A tryptophan, the only one in the chain, sits in a helix at the edge of the binding site on the target, an endonuclease domain-containing protein from Bacteroidia. The site spans helices, strands and loops, and the binder is a helical miniprotein of 75 residues. All structures and binding outcomes here are computed, and none is measured.

Target sequence: MKYSEIKARASELRKNQTPSEKLLWQNLRKHKLIGKKFLRQHPIVYESRGNEHFFFVPDFYCAQVKLAVELDGKIHEKTIERDTHRDSILNSMGIRIVRINNEELMDMDSVLKRIELALKQ

Starting binder sequence: MLTEDEYIKKMSDEEMKEMVKNLIYEAAEFAVERYKEGEAEDPSDLYLIFRNSLEHIKNLVKKFIIAKKELEEEQ

Predicted complex (target, then binder):
Amino acid sequence: MKYSEIKARASELRKNQTPSEKLLWQNLRKHKLIGKKFLRQHPIVYESRGNEHFFFVPDFYCAQVKLAVELDGKIHEKTIERDTHRDSILNSMGIRIVRINNEELMDMDSVLKRIELALKQ
Amino acid sequence: MLTEDEYIKKMSDEEMKEMVKNLIYEAAEFAVERYKEGEAEDPSDLYLIFRNSLEHIKNLVKKFIIAKKELEEEQ
Repeated sequence: MKYSEIKARASELRKNQTPSEKLLWQNLRKHKLIGKKFLRQHPIVYESRGNEHFFFVPDFYCAQVKLAVELDGKIHEKTIERDTHRDSILNSMGIRIVRINNEELMDMDSVLKRIELALKQ
Repeated sequence: MLTEDEYIKKMSDEEMKEMVKNLIYEAAEFAVERYKEGEAEDPSDLYLIFRNSLEHIKNLVKKFIIAKKELEEEQ
């Protein structure tokens, strides 16, 4: 995929946030969670094969500790791949993923504590 | 389809330079876009936005240098 294509898709996702994404974002934005900066729908190149690039686009990403947070039920990802090849590369890059079900957001304090513990690892 | 490692072994110096230039350009565009969207609230946030792209570029160049060194040692 070309960078311009993923840039446009990521921008569209940021503009069309789900209710769950909006709710979690209100608690992560402006360095609210232990002073860490989270980015929304930030494409991460994990592999390049010539001019073809492969992207991971987490709902939220903290580059300071390489922690991605994904909400279950996201309608559009460029690839909904759970293959061992991609996961192996992300792991070798030091990227960790915390997956949260949308239902878990009913207890936001528990969700934020889980993310905070992951940030401190 | 060739893997990243297989592509790197076949790349010329000029092809690697062009790839790195394009990746740096795209990283800068990401940073500028995020700043315009208000998601880079602090100048130090711009560095964090670059970080993963810079890590990927570093790994590509490292692999390229190793591959070229191995070719020289086999001669």

In the starting model, the binder's first helix lies against target residues Glu47 to Gly50. Its second helix runs past target Tyr3, Lys7 and Arg14, the following loop meets target Lys37 and Arg40, and the third helix reaches the target strand from Ile44 to Ser48. Every design makes several swaps in the best design so far and is compared with it. Swaps carry forward only when the design ranks higher.

If Glu26Arg, Phe30Leu, Glu33Arg and Arg51Asn are made, the binder is predicted to bind much worse, with no reliable pose. Glu26 rests on target Tyr3, Phe30 on target Lys7 and Pro43, and Arg51 hydrogen-bonds to the backbone of target Ala63 and Gln64. New arginines near target Lys7 may be repelled, and leucine offers less surface than phenylalanine.

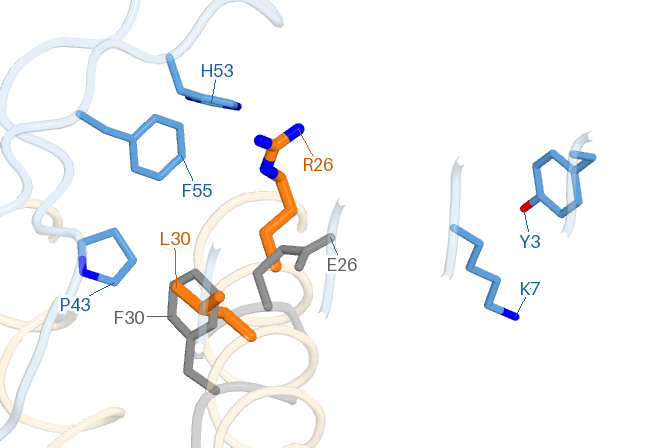
Glu26Arg and Phe30Leu near target Tyr3, Lys7 and Pro43, with old side chains gray, new ones orange and target residues blue. Dashes in these pictures mark polar contacts in a single prediction; some don't hold up in repeat predictions, and the text doesn't count them.

Leu2Ser, Phe30Trp, Glu39Gln and Leu48Lys likely make a far looser binder, and the model cannot place it with confidence. Glutamine cannot keep the salt bridge from Glu39 to target Arg40. Lysine puts a positive charge where Leu48 lies against target Lys37, and tryptophan may fit poorly beside target Pro43.

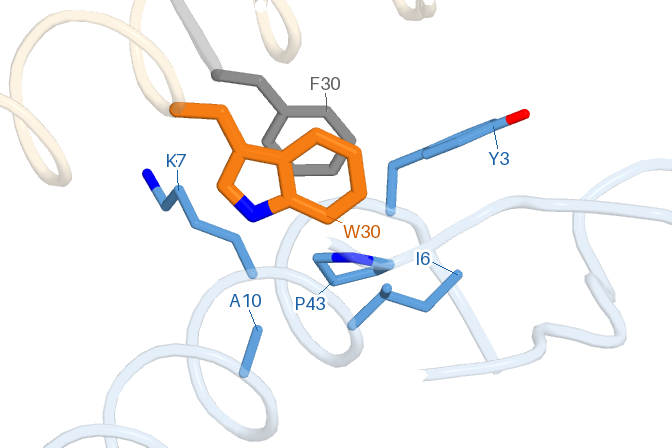
Phe30Trp with target Ile6, Lys7 and Pro43.

In the predictions, Tyr7Thr, Glu41Gln and Arg51Tyr appear to compromise binding severely, leaving the pose uncertain. Threonine lacks the ring that Tyr7 lays over target Arg49 and Gly50. Glu41, in the binder's loop, hydrogen-bonds to target His31 and pairs with target Lys37, and glutamine keeps its shape but not its charge.

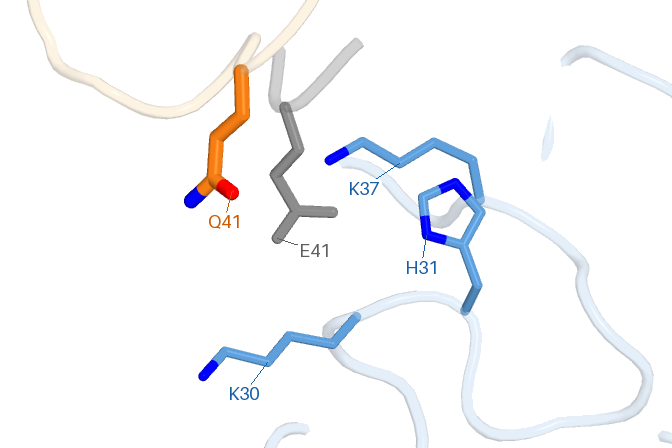
Glu41Gln with target Lys30, His31 and Lys37.

Incorporating Leu2Ile, Glu4Lys and Glu41Lys is expected to reduce affinity sharply, and no dependable complex emerges. Leu2 only grazes the target, whereas Glu4 hydrogen-bonds to the backbone of target Ser48. The charge reversal at position 41 faces target Lys30 and Lys37, which plausibly turns attraction into repulsion.

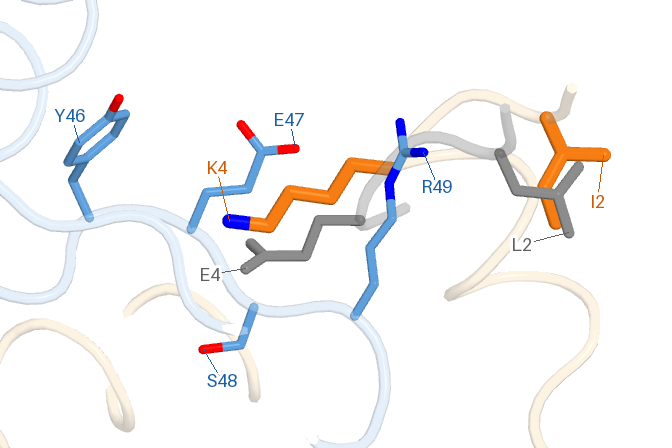
Glu4Lys and Leu2Ile with target Glu47, Ser48 and Arg49.

Checked in silico, Glu33Phe, Arg34Met and Tyr47Glu look like a wash and are not kept. Methionine removes a positive charge close to target Arg14, but gives up the hydrogen bond from Arg34 to the backbone of target Arg40. Phe33 settles on target Ser11, position 47 stays out of contact, and Asn52 loses target Ile44 and Tyr61. Gains and losses may cancel.

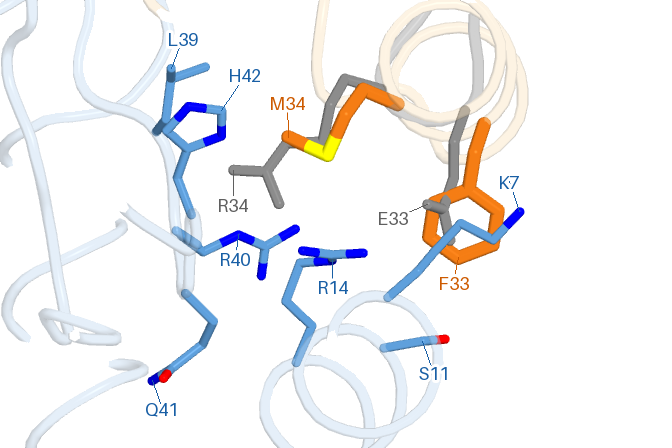
Arg34Met and Glu33Phe with target Ser11, Arg14 and Arg40.

What Met1Glu, Thr3Tyr and Ile49Ser do to predicted binding is reduce it, with no trustworthy pose. Met1 and Thr3 have little or no contact with the target. Ile49, on the third helix, lies against target Leu39, so a small polar serine probably leaves that hydrophobic surface poorly covered.

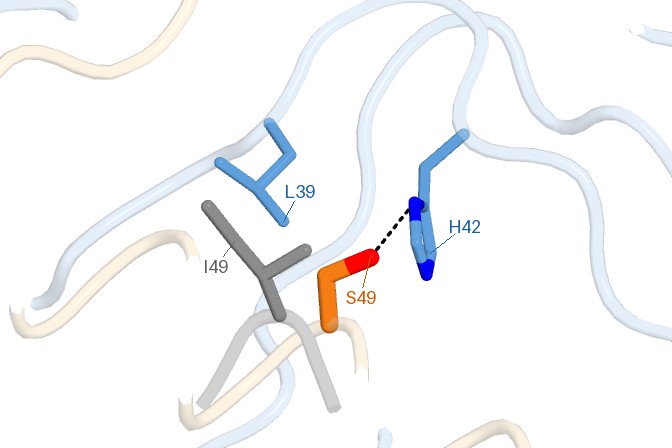
Ile49Ser with target Leu39 and His42.

With Glu4Arg, Tyr7Leu and Asp45Trp, the binder is expected to bind much worse, and its placement is unresolved. The swaps in the first helix put a positive charge near target Arg49 and remove the ring resting on it. Bulky, neutral tryptophan cannot reproduce the salt bridge from Asp45 to target Lys37.

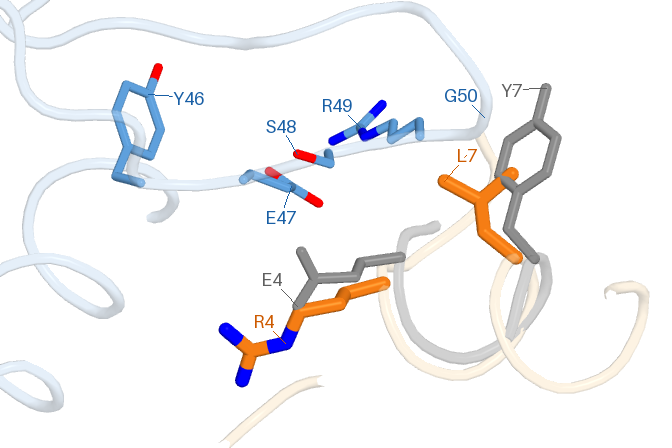
Glu4Arg and Tyr7Leu, laid onto the earlier design's pose, with target Ser48, Arg49 and Gly50.

Glu41Lys, Asp45Ile and Ile49Leu likely give a much looser binder, again without a credible pose. Both acidic partners of target Lys37 disappear, and one becomes a like charge. That seems a likelier cause than the conservative swap beside target Leu39, although the effects are not separated.

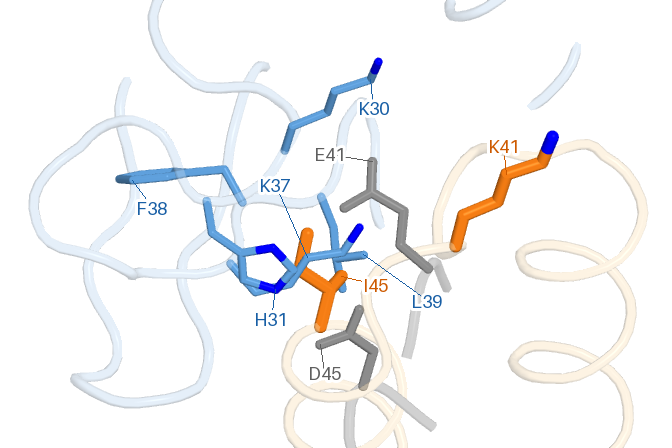
Asp45Ile and Glu41Lys, laid onto the earlier design's pose, with target Lys30, His31 and Lys37.

Arg34Met, Glu39Tyr, Asn52Gln and Glu55Asn appear to boost modelled binding, and this becomes the best design so far. Tyr39 trades the salt bridge to target Arg40 for packing on target Arg14, Arg40 and Gln41, plus a hydrogen bond to the Arg14 backbone. Aromatic rings stack well on arginine, and Met34, now against target His42, removes a like charge from the same area. Gln52 keeps target Ile44, Asn55 makes no lasting contact, and Glu41 moves against target Trp25 and Arg29. Arg34Met was also part of a neutral design, so it may not suffice alone.

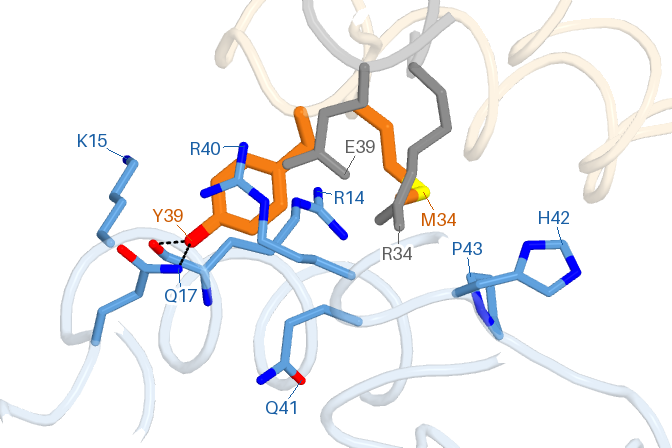
Glu39Tyr and Arg34Met with target Arg14, Arg40, Gln41 and His42.

Incorporating Ser44Glu, Arg51Leu and His56Gln is predicted to reduce affinity greatly, leaving no reliable pose. Neither Ser44 nor Arg51 holds a steady contact in the best design so far. His56, however, lies on target Val45 and Glu47 and hydrogen-bonds to target Ser48, a fit that flexible glutamine may not match.

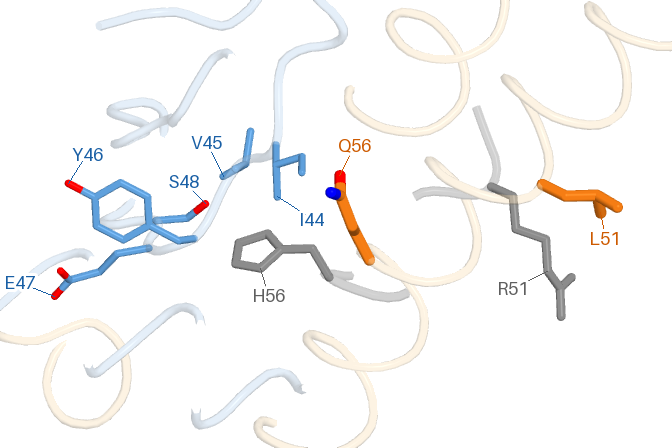
His56Gln and Arg51Leu with target Val45, Glu47 and Ser48.

In silico, Met1Arg, Tyr39Thr, Glu41Gly and Leu48Phe look like a large downgrade, and the pose is uncertain. The binder's loop loses both the ring against target Arg40 and the charge paired with target Lys37. Phenylalanine may also crowd target Leu39, which Leu48 now touches.

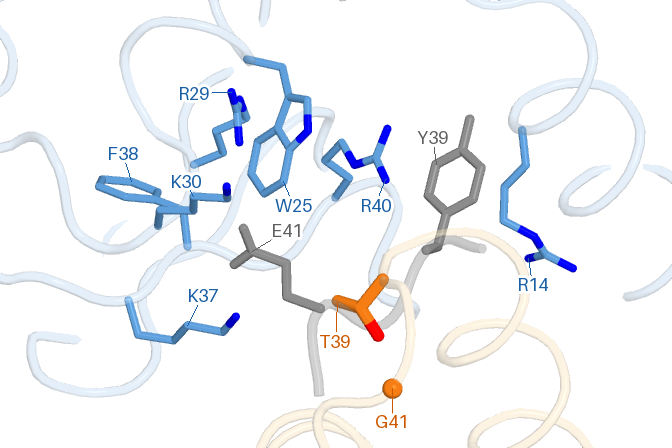
Tyr39Thr and Glu41Gly, laid onto the earlier design's pose, with target Arg14, Trp25, Lys37 and Arg40.

The expected effect of Tyr39Glu, Gln52Glu and His56Arg on binding is to reduce it. Glu39 regains its salt bridge to target Arg40 but does not cover target Gln41. Glu52 leaves target Ile44 for Tyr61 and Ala63, and Arg56 keeps target Val45 without the hydrogen bond to target Ser48. Asp45 and Leu48 also lose target Leu39, so the restored charge pair apparently fails to offset the lost packing.

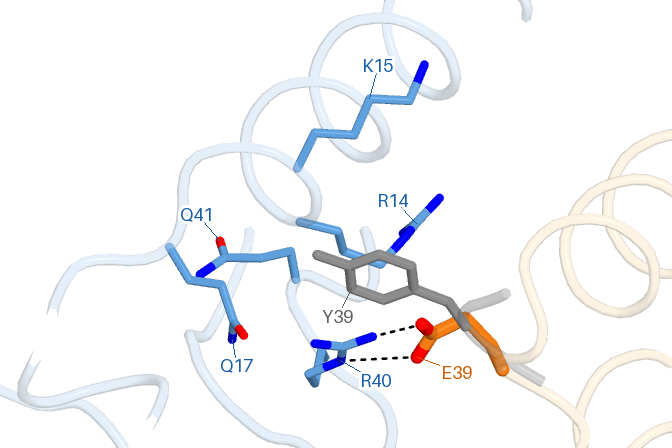
Tyr39Glu with target Arg14, Arg40 and Gln41.

If Glu29Asp, Glu33Asp, Glu41Val and His56Thr are made, predicted binding is far worse, and the binder finds no dependable placement. Glu29 and Glu33 both pair with target Lys7, and aspartate is shorter and less suited to a helix. Valine removes the charge facing target Lys37, while threonine may not reach target Ser48.

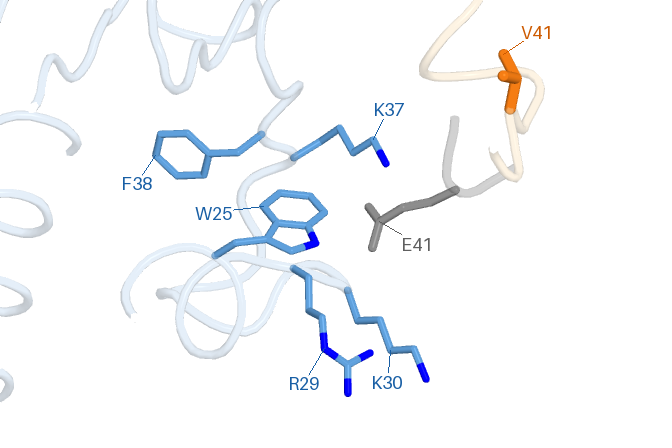
Glu41Val, laid onto the earlier design's pose, with target Trp25, Arg29 and Lys37.

Leu2Arg, Asn22Leu, Leu23Tyr and Ser53Arg likely make a looser binder. Tyr23 extends beyond target His53 to Ser48 and Gly50, Arg53 reaches target Val45 and Ser48, Leu22 meets target Asn51, and Arg2 forms a backbone hydrogen bond to target Arg49. Elsewhere, Glu41 leaves target Trp25 and Arg29. The larger side chains may displace the far end of the interface, but the contacts do not clearly explain the decline.

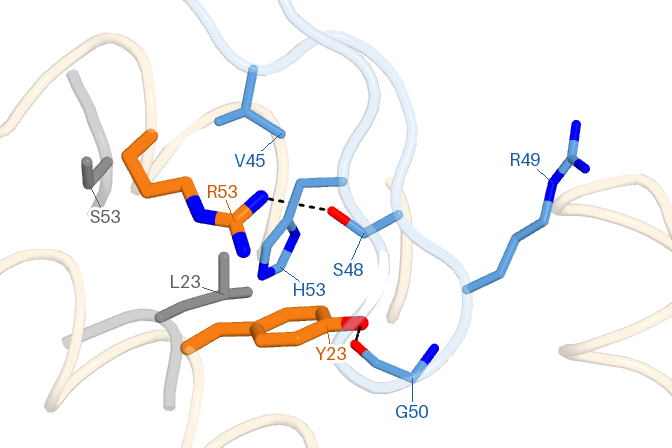
Leu23Tyr and Ser53Arg with target Val45, Ser48, Gly50 and His53.

Glu26Gln, Glu29Gln and Ala40Val appear to boost computed binding greatly, and this becomes the best design so far. Gln26 adds target Phe55 to its contact with target Tyr3, and Gln29 exchanges the salt bridge to target Lys7 for packing on Tyr3. Val40 only brushes target Arg40. Leu23 also gains target Phe55 and Met34 gains target Pro43, while Tyr39 loses its hydrogen bond to target Arg14. Neutral amides probably let the second helix settle against this aromatic patch more easily than carboxylates do, though no swap is tested alone.

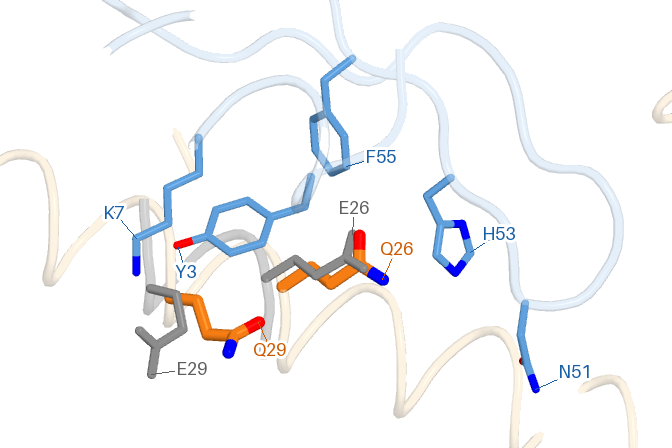
Glu26Gln and Glu29Gln with target Tyr3, Lys7 and Phe55.

Incorporating Phe30Tyr, Tyr39Glu, Asp42Trp and Ser53Met is expected to reduce affinity steeply. Phe30 sits in a hydrophobic cluster of target Tyr3, Ile6, Pro43 and Phe55. Tyr30 keeps only Pro43 of these and hydrogen-bonds to target His42, suggesting that its hydroxyl suits the cluster poorly. Glu39 again pairs with target Arg40, Met53 touches target Tyr3 and Val45, and Trp42 finds no partner. Leu23 loses target Val45 and Phe55.

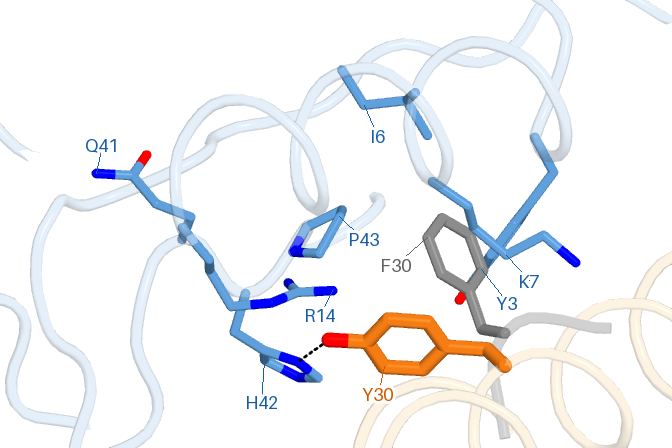
Phe30Tyr with target Tyr3, Ile6, His42 and Pro43.

Checked computationally, Glu33Leu, Arg51Leu and His56Gln look like a major downgrade, with no credible pose. Glu33 and Arg51 make only glancing contacts, whereas His56 spans target Val45 to Ser48. Losing the histidine is the more obvious explanation, but Arg51Leu accompanies His56Gln both here and earlier, so either could be responsible.

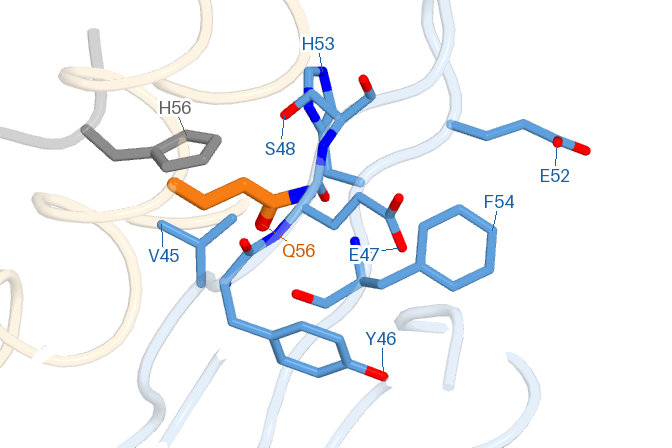
His56Gln, laid onto the earlier design's pose, with target Val45, Tyr46, Glu47 and Ser48.

What Met19Glu, Gln26Glu, Tyr39Glu and Gln52Val do to predicted binding is reduce it greatly, and the pose shifts. Met19 lies on target Gly50 and His53, with backbone hydrogen bonds to target Asn51 and His53, while Glu19 hardly reaches this stretch. Glu26 leaves target Phe55 and pairs with target Lys7, and Glu39 pairs with target Arg40. Val52 moves to target His42, and its side chain cannot replace the hydrogen bond from Gln52 to the target Val45 backbone. Added salt bridges again seem a poor exchange for close packing.

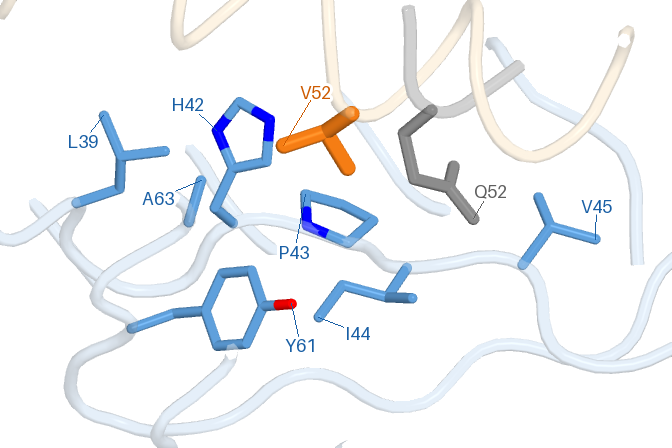
Gln52Val with target His42, Ile44 and Val45.

The best design overall carries Glu26Gln, Glu29Gln, Arg34Met, Glu39Tyr, Ala40Val, Asn52Gln and Glu55Asn. It is predicted to bind far better than the starting design, with a confidently modelled interface.

Final binder sequence: MLTEDEYIKKMSDEEMKEMVKNLIYQAAQFAVEMYKEGYVEDPSDLYLIFRQSLNHIKNLVKKFIIAKKELEEEQ

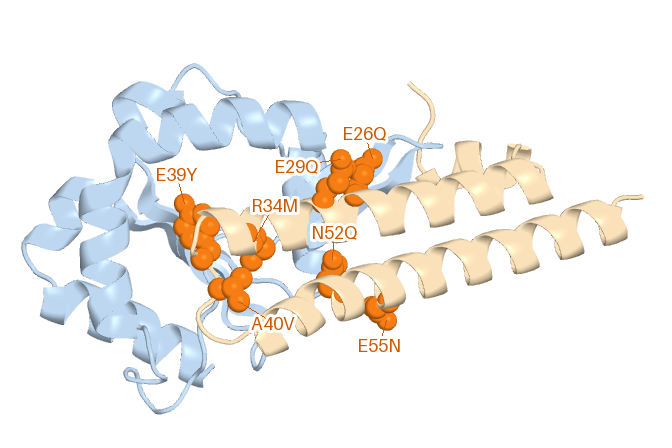
The whole final complex, with the target pale blue, the binder pale orange and side chains that differ from the start as orange spheres.

Although no swap is isolated, the predictions favor a neutral second helix against target Tyr3, Ile6, Pro43 and Phe55, with binder Leu23 and Phe30 supplying hydrophobic surface and glutamines at 26 and 29. They favor uncharged methionine at 34 and an aromatic ring at 39, beside target Arg40 and Gln41. Acidic side chains are preferred at binder positions 41 and 45, which finally pair with target Arg29 and Lys37. On the third helix, Leu48 and Ile49 cover target Leu39, His42 and Pro43, while Gln52 and His56 hydrogen-bond along the target strand. Binder Tyr7 and Met19 cover the target's turn around Gly50.

The predictions disfavor designs that replace binder Phe30, Glu41, Asp45 or His56, put positive charge opposite the target's lysines and arginines, or return to glutamate at 26 or 39 for a salt bridge at the expense of packing.